Researcher: The target is a PAS fold-4 domain-containing protein from Limisphaerales.

Its sequence: MMMVHQIEADDTLSWANAAWWQFAKENNASLLTPETVLGRSLWEFITEATTRQFYQIIVKRARTLMRKVELTYRCDSPEKRRFMRMEVHPMSGGQLQFRNWIVREEIRPPLPLLTLGSHQGESLITMCSWCKRVKSPVTLAWLEPEEAVSQLQLFHYTAPPMISHGICPDCEKKVEAEVESLG

The starting minibinder, 64 residues long: VRYEFFGIDFDPAEFVAKHYFEKGMDFETAFEKIYNVMKEEGLSDEEAEELYEELKELYDEFNA

Predicted structure:
């Protein structure tokens, strides 16, 4: 199933297909409707600065070169690991379509770290926007979310920390190489 | 109250609240609309109290 959203030359969201809206509904984002989403800038959705800067370069180069761009990323829920593919397709008039697929989906016990709710802890833990690995506050290694949760429990953290997003070294290298290959 | 929007960290309540505030909606009306949707998606009473405070801060900043 292909989930598609489209932006205009000025980067405003102009259209999304039925699968896109259904995905939002199935992932507890029913607040996202054509009324609340269309006409708004893509950049309002991407608040983490490094990831936004990468997407701005991708958008510019896809338009300039008139070439599709292929990316992979994770799009997890508390109980699912989702391995995603995205293709950014340049269209006429500066329009771009973002085409997304779930390549693989793995079920896991729901993770408290990713579950909706108030975070009462004062600490932050960094999660990579691209691969969803978490930088351990104990070892400083980048771990799968399940492994990070187990480590936090082992060290008696009283509440899930708040998540701050960044980019891990492996994903930064990977995305930089992809951007450079575009020319 | 975070959502993975195609791999990107995103808060749909905050995003939609900003839209409502920009259209001139008063806080209580905006909160009620957002709350009714999120309640059906499993928002707890404790989470709703946190959401109220977060959106009130956003509203106050928007009108500062």
């Amino acid at each position: 199933m292909m989930m598609v959203h489209q932006i205009e030359a000025d980067d405003t969201l102009s259209w999304a297909n039925a699968a896109w809206w259904q995905f939002a509904k199935e992932n507890n984002a029913s607040l996202l409707t054509p009324e609340t989403v269309l006409g708004r800038s893509l950049w309002e959705f991407i608040t983490e600065a490094t990831t936004r800067q990468f997407y701005q370069i991708i958008v510019k180069r896809a338009r300039t070169l008139m070439r599709k761009v292929e990316l992979t990323y994770r799009c997890d829920s508390p109980e699912k690991r989702r391995f995603m593919r995205m293709e950014v397709h340049p269209m006429s008039g500066g329009q771009l379509q973002f085409r997304n697929w779930i390549v693989r989906e793995e079920i896991r016990p729901p993770l408290p770290l990713l579950t909706l709710g108030s975070h009462q802890g004062e600490s932050l833990i960094t999660m990579c926007s691209w691969c969803k690995r978490v930088k351990s506050p104990v070892t400083l290694a980048w771990l799968e979310p399940e492994e990070a949760v187990s480590q936090l429990q082992l060290f008696h953290y009283t509440a899930p920390p708040m998540i701050s997003h960044g980019i891990c070294p492996d994903c930064e290298k990977k995305v930089e190489a992809e951007v450079e290959s575009l020319g | 109250v975070r959502y993975e929007f195609f791999g990107i960290d995103f808060d749909p309540a905050e995003f939609v609240a900003k839209h409502y505030f920009e259209k001139g909606m008063d806080f209580e009306t905006a909160f009620e609309k957002i709350y009714n949707v999120m309640k059906e998606e499993g928002l707890s009473d404790e989470e709703a109290e946190e959401l109220y405070e977060e959106l009130k801060e956003l509203y106050d900043e928007f009108n500062a």

Where is the site?

Modeller: It spans helices, strands and loops, mixing hydrophobic side chains with polar groups. The structures and binding effects here are computed estimates, presumably sensible but not measured.

Researcher: Take binder mutations p.Asp9Tyr + p.Phe10Tyr + p.Phe15Pro + p.Glu41Arg. On the target, Asp9 touches His165, both phenylalanines meet Leu32 and Phe45, and Glu41 hydrogen-bonds to Ala29 and Ser30.

Modeller: Predicted affinity is far lower. No reliable pose emerges, so contacts cannot explain it, though proline may disrupt the binder's first helix.

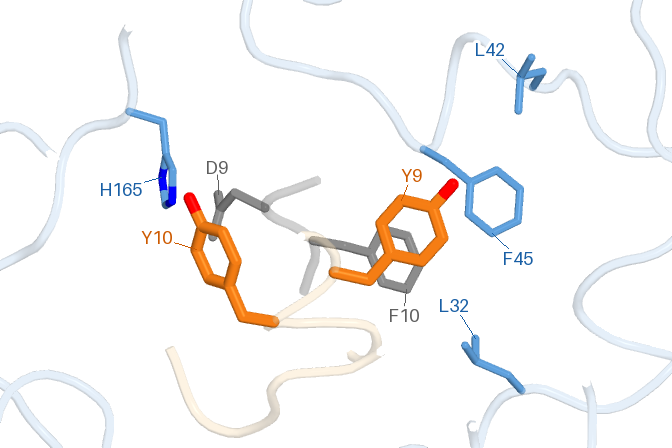
p.Asp9Tyr + p.Phe10Tyr overlaid on the earlier pose, with old side chains gray, new ones orange, and target Leu32, Phe45 and His165 blue. The close-ups each come from a single predicted structure, whose polar contacts are dashed; only those that persist from model to model count as bonds in the text.

Researcher: What about p.Glu4Phe + p.Phe10Lys? Glu4 forms a salt bridge with target Lys132, while Phe10 lies against target Leu32 and Phe45.

Modeller: Predicted affinity is essentially unchanged, so the start remains the incumbent. Phe4 only grazes the target, while binder Lys10 and Asp9 gain backbone hydrogen bonds to target Phe45, perhaps offsetting the lost bridge.

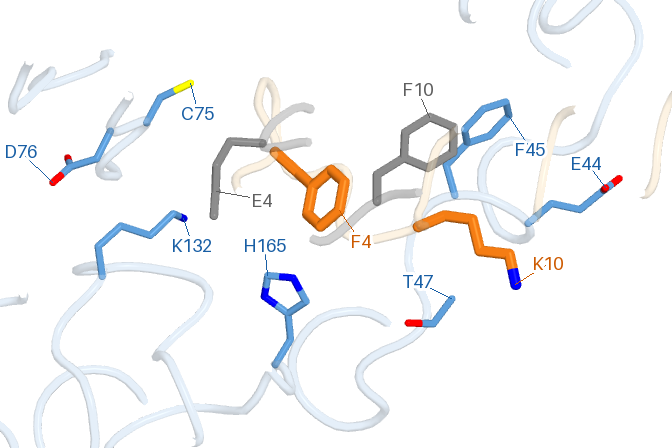
p.Glu4Phe + p.Phe10Lys beside target Phe45, Thr47, Lys132 and His165.

Researcher: And p.Phe15Gln + p.Glu47Ala? Phe15, in the first helix, contacts target Leu32, Val37, Arg40, Glu44 and Phe45. Glu47, in the third, hydrogen-bonds to target Gly117.

Modeller: This design has far lower predicted affinity. Gln15 retains only target Phe45, and Ala47 touches Gly117 without the bond. Lost hydrophobic burial and lost hydrogen bonding could both contribute.

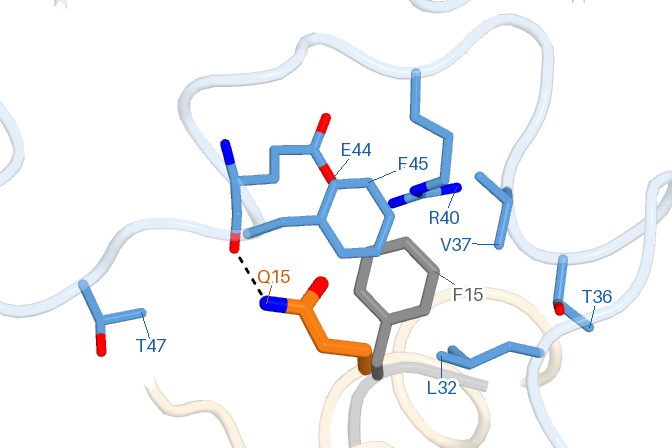
p.Phe15Gln among target Leu32, Val37, Arg40 and Phe45.

Researcher: How does p.Tyr3Val + p.Glu41Leu fare? Tyr3, in the opening loop, touches target Ala29; Glu41 bonds to target Ala29 and Ser30 from the second helix.

Modeller: Predicted affinity is lower. Val3 hardly reaches the target. Leu41 still meets target Asn28, but its side chain cannot hydrogen-bond, probably a drawback beside this polar loop.

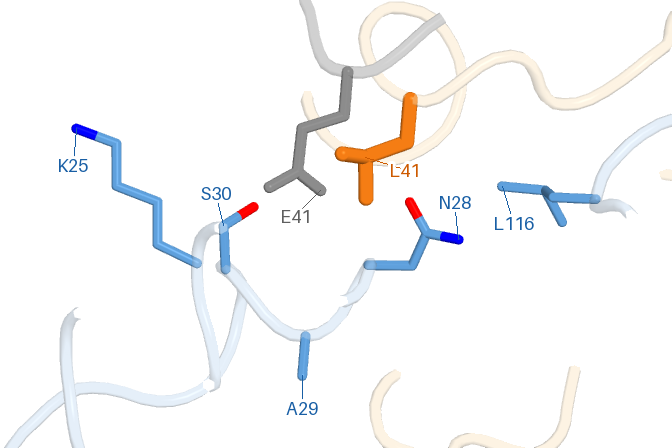
p.Glu41Leu near target Asn28, Ala29 and Ser30.

Researcher: Consider p.Glu4Phe + p.Phe6Leu + p.Ile8Phe + p.Phe15Ile. Glu4 pairs with target Lys132, and Phe6 occupies a pocket of target Met3, Trp20, Phe23 and Asn100. Ile8 touches target Phe45 and Ile46; Phe15 covers the patch around Phe45.

Modeller: Predicted affinity is higher, making this the incumbent. Phe4 meets target Met127, Ser129, Lys132 and His165, and Phe8 reaches target His5, Trp20, Leu42 and Phe45. Leu6 keeps the pocket, while Ile15 retains target Glu44 and Phe45. The new rings plausibly bury more surface, though no mutation is isolated.

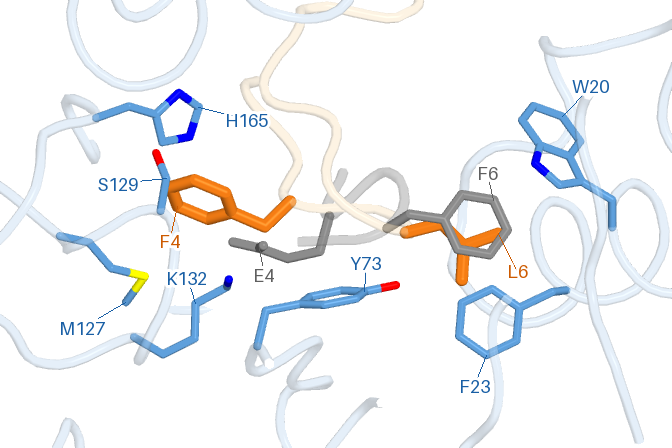
p.Phe6Leu + p.Glu4Phe with target Trp20, Phe23, Lys132 and His165.

Researcher: What follows from p.Tyr3Glu + p.Leu6Ile? Tyr3 now rests against target Asn27 and Ala29, and Leu6 is in the Trp20 pocket.

Modeller: Lower predicted affinity. Glu3 forms a salt bridge with target Lys132, Ile6 moves toward target Tyr55 and Tyr73, and binder Phe4 shifts to target Trp20. Rearranging the loop may cost more than the bridge provides.

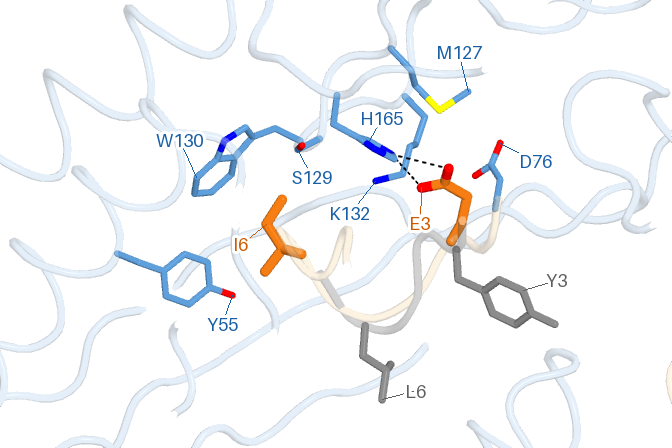
p.Leu6Ile + p.Tyr3Glu near target Tyr55 and Lys132, with the old binder overlaid on the new pose.

Researcher: And p.Arg2Tyr + p.Val16Ala? Arg2 touches target His165; Val16, in the first helix, touches target Leu31 and Thr36.

Modeller: Predicted affinity comes out higher, and both mutations carry forward. Tyr2 lies against target Ile163 and His165, while Ala16 keeps Leu31. The ring may suit that partly hydrophobic strand, and alanine may make room for binder Ile15, which gains target Thr36.

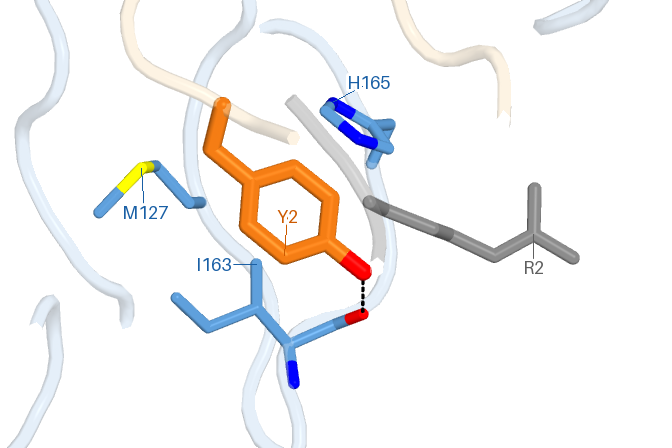
p.Arg2Tyr beside target Met127, Ile163 and His165, with the old binder overlaid on the new pose.

Researcher: What about p.Tyr3Met + p.Leu6Phe? In this incumbent, Tyr3 touches target Asn28, and Leu6 has moved to target Tyr55, Tyr73, Met86 and Trp130.

Modeller: Predicted affinity stays about level, so neither is kept. Met3 touches target Asn27, and Phe6 takes the Trp20 pocket while binder Phe5 loses Trp20. That looks like an exchange of occupants with little net gain.

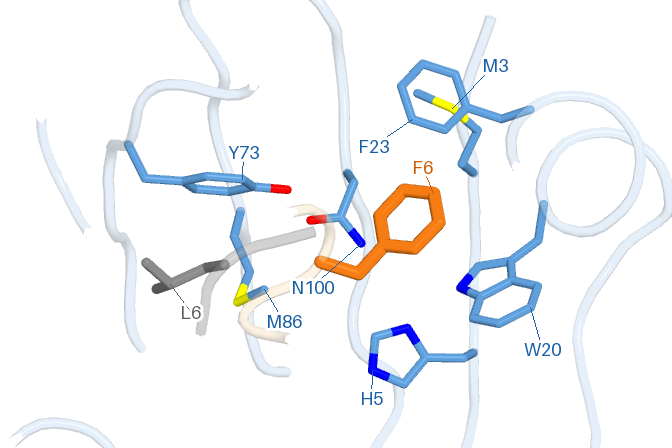
p.Leu6Phe among target Met3, Trp20, Phe23 and Asn100.

Researcher: Take p.Val1Ile + p.Tyr2Trp + p.Ile15Thr + p.Ala16Val. Val1 has no stable partner. On the target, Tyr2 meets Ile163 and His165, Ile15 meets Leu32, Thr36 and Phe45, and Ala16 meets Leu31.

Modeller: Here predicted affinity is lower. Ile1 gains target Leu116 and Val16 regains Thr36, but Trp2 trades target Ile163 for Thr47 and Glu48, and Thr15 keeps only Phe45. Polar threonine may suit that hydrophobic patch poorly; binder Asp9 also loses its bonds to target Thr47.

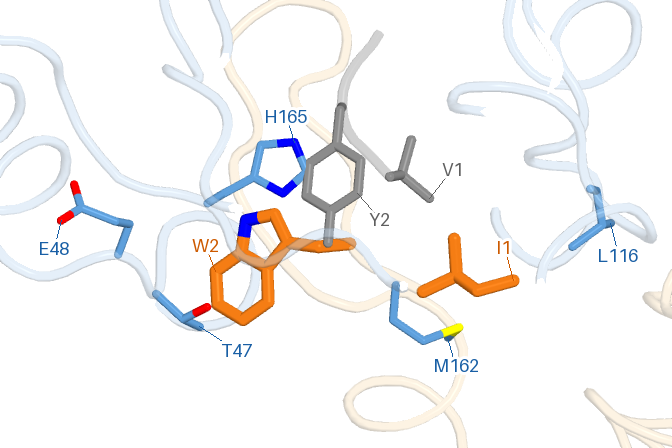
p.Tyr2Trp + p.Val1Ile near target Thr47, Leu116 and His165, with the old binder overlaid on the new pose.

Researcher: How about p.Tyr3Lys + p.Gly7Val? Tyr3 contacts target Asn28, and Gly7 merely skims the surface around target Tyr55.

Modeller: With predicted affinity about the same, the incumbent stands. Lys3 hydrogen-bonds to the backbone of target Asn27 and Asn28, and Val7 meets target Tyr55, Tyr73 and Met86. These added contacts leave the flat result unexplained.

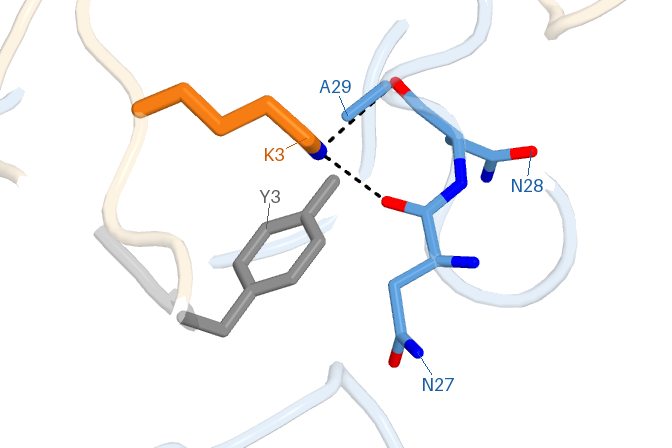
p.Tyr3Lys beside target Asn27, Asn28 and Ala29, with the old binder overlaid on the new pose.

Researcher: And p.Phe5Leu + p.Phe10Lys? Phe5 currently fills the target's Trp20 pocket, and Phe10 touches target Leu32 and Phe45.

Modeller: This design has higher predicted affinity and becomes the incumbent. Leu5 lies against target Trp20, Phe23 and Ala24, and Lys10 against target Phe45 and Thr47. Binder Leu6 returns to the pocket, and Tyr2 gains target Leu114 and Met127. The whole loop may sit better. Lys10 appeared earlier in a neutral pair, but the different background prevents crediting Leu5 alone.

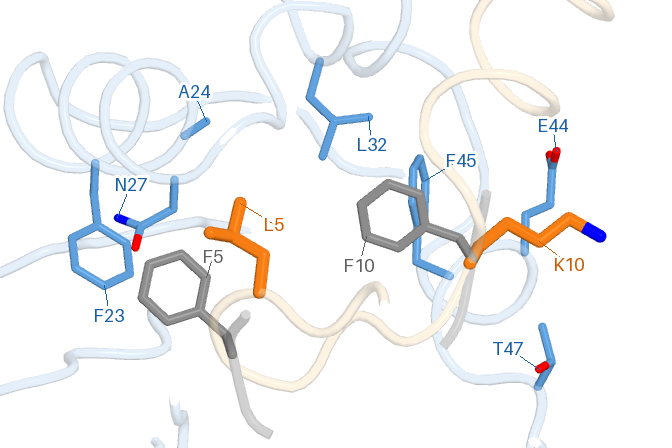
p.Phe5Leu + p.Phe10Lys with target Phe23, Ala24, Phe45 and Thr47.

Researcher: Consider p.Leu6Phe + p.Met38Trp + p.Glu41Gln + p.Gly42Thr. Leu6 holds the pocket, Met38 touches target Leu31, Glu41 bonds to target Ser30, and Gly42 brushes target Leu116 and Gly117.

Modeller: Predicted affinity is lower. Phe6 keeps the pocket, Trp38 adds target Leu116, and Thr42 makes little contact. Gln41 loses the Ser30 bonds, one plausible cause.

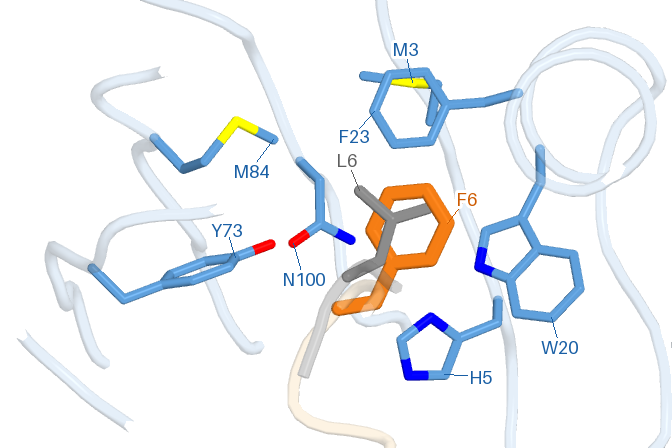
p.Leu6Phe surrounded by target Met3, Trp20, Phe23 and Asn100.

Researcher: What does p.Tyr3Glu + p.Glu50Arg do? Tyr3's backbone now bonds to target His165, and Glu50, in the third helix, grazes target Gly121 and Met162.

Modeller: It leaves predicted affinity much the same and is not kept. Glu3 pairs with target Lys132 and Arg50 contacts Met162, but binder Tyr2 loses target Leu114, Met127 and Ile163. These effects may cancel.

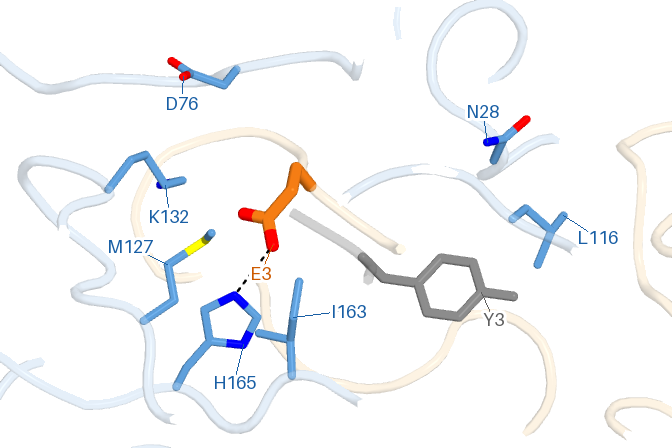
p.Tyr3Glu near target Asp76, Lys132 and His165.

Researcher: And p.Ile15Val + p.Glu41Thr? Ile15 touches target Leu32, Thr36 and Phe45; Glu41 engages target Asn28 and Ser30.

Modeller: The pair gives lower predicted affinity. Val15 keeps the same partners, whereas Thr41 seems too short to reach Ser30. That points toward position 41, although valine also offers less surface to bury.

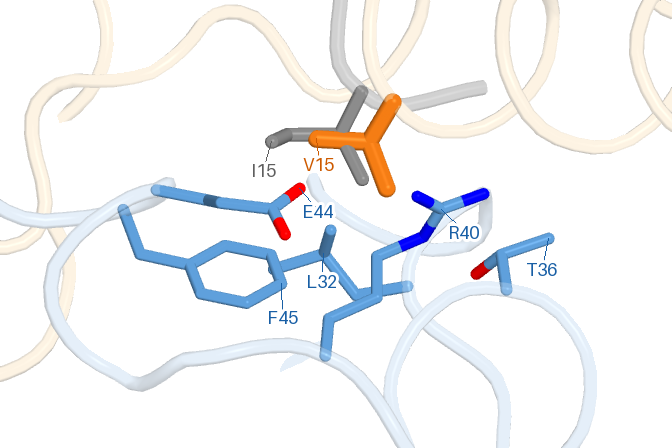
p.Ile15Val against target Leu32, Thr36 and Phe45.

Researcher: What about p.Glu22Asp + p.Ile34Tyr? Glu22, in the first helix, forms a salt bridge with target Arg40. Ile34, in the second, lightly touches target Leu31.

Modeller: Predicted affinity is far lower, and the binder shifts. Asp22 has no lasting contact, while Tyr34 presses against Leu31. The shorter acid may miss Arg40, or the bulky ring may displace the binder.

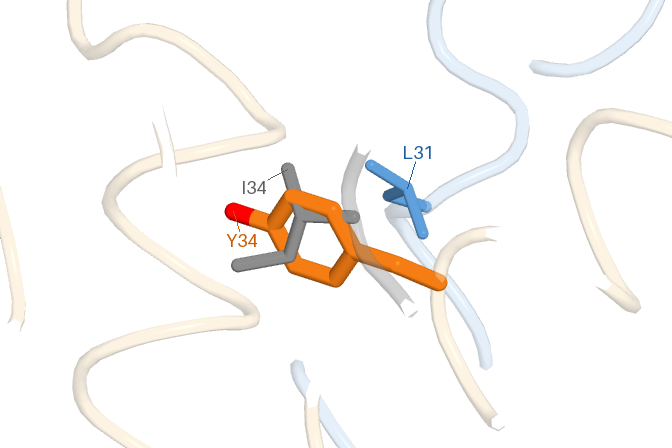
p.Ile34Tyr beside target Leu31.

Researcher: How does p.Leu6Gln + p.Glu41Tyr fare? Leu6 sits in the target's Trp20 pocket, and Glu41 bonds to target Ser30.

Modeller: Its predicted affinity is lower. Tyr41 preserves the Ser30 bonds, but Gln6 leaves the pocket for target Tyr55, Tyr73 and Trp130, and the loop rearranges. A polar amide probably suits the pocket poorly, though losing Glu41's charge could also matter.

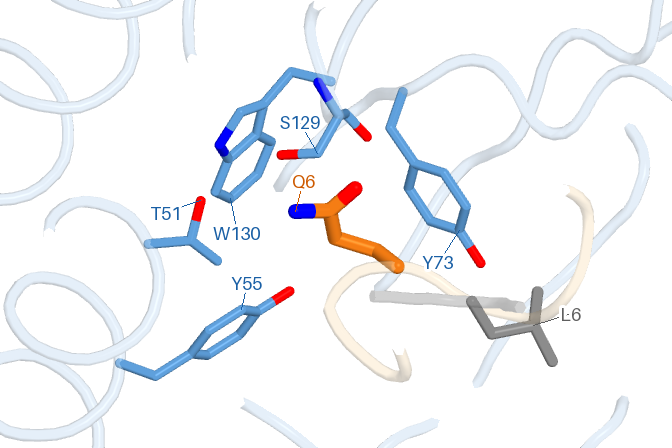
p.Leu6Gln near target Tyr55, Tyr73 and Trp130, with the old binder overlaid on the new pose.

Researcher: Which design is best overall?

Modeller: The one carrying p.Arg2Tyr + p.Glu4Phe + p.Phe5Leu + p.Phe6Leu + p.Ile8Phe + p.Phe10Lys + p.Phe15Ile + p.Val16Ala. Its predicted affinity is far higher than the start's, and its interface is confidently modelled.

Its sequence: VYYFLLGFDKDPAEIAAKHYFEKGMDFETAFEKIYNVMKEEGLSDEEAEELYEELKELYDEFNA

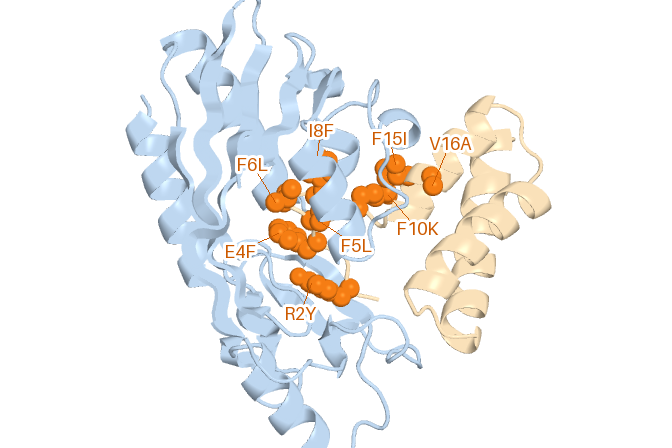
The final complex, with the target pale blue, the binder pale orange, and side chains differing from the start as orange spheres.

Researcher: What does this target want from a binder?

Modeller: The predictions favor a largely hydrophobic opening loop. Aromatics at binder positions 2 and 4 cover target Met127, Ile163 and His165, while leucines at 5 and 6 and phenylalanine at 8 surround target Trp20. Binder Asp9 hydrogen-bonds to target Phe45, Thr47 and Glu48, with Lys10 alongside. Position 3 appears more tolerant.

In the helices, they favor a sizeable hydrophobic residue at 15 against target Leu32 and Phe45, and long acids: Glu22 for target Arg40, Glu41 for target Ser30, and Glu47 for the loop around target Gly117.

They disfavor proline or polar residues at 15, glutamine or isoleucine at 6, a bulky ring at 34, and replacing those glutamates. Because the mutations come in groups, each preference remains an inference.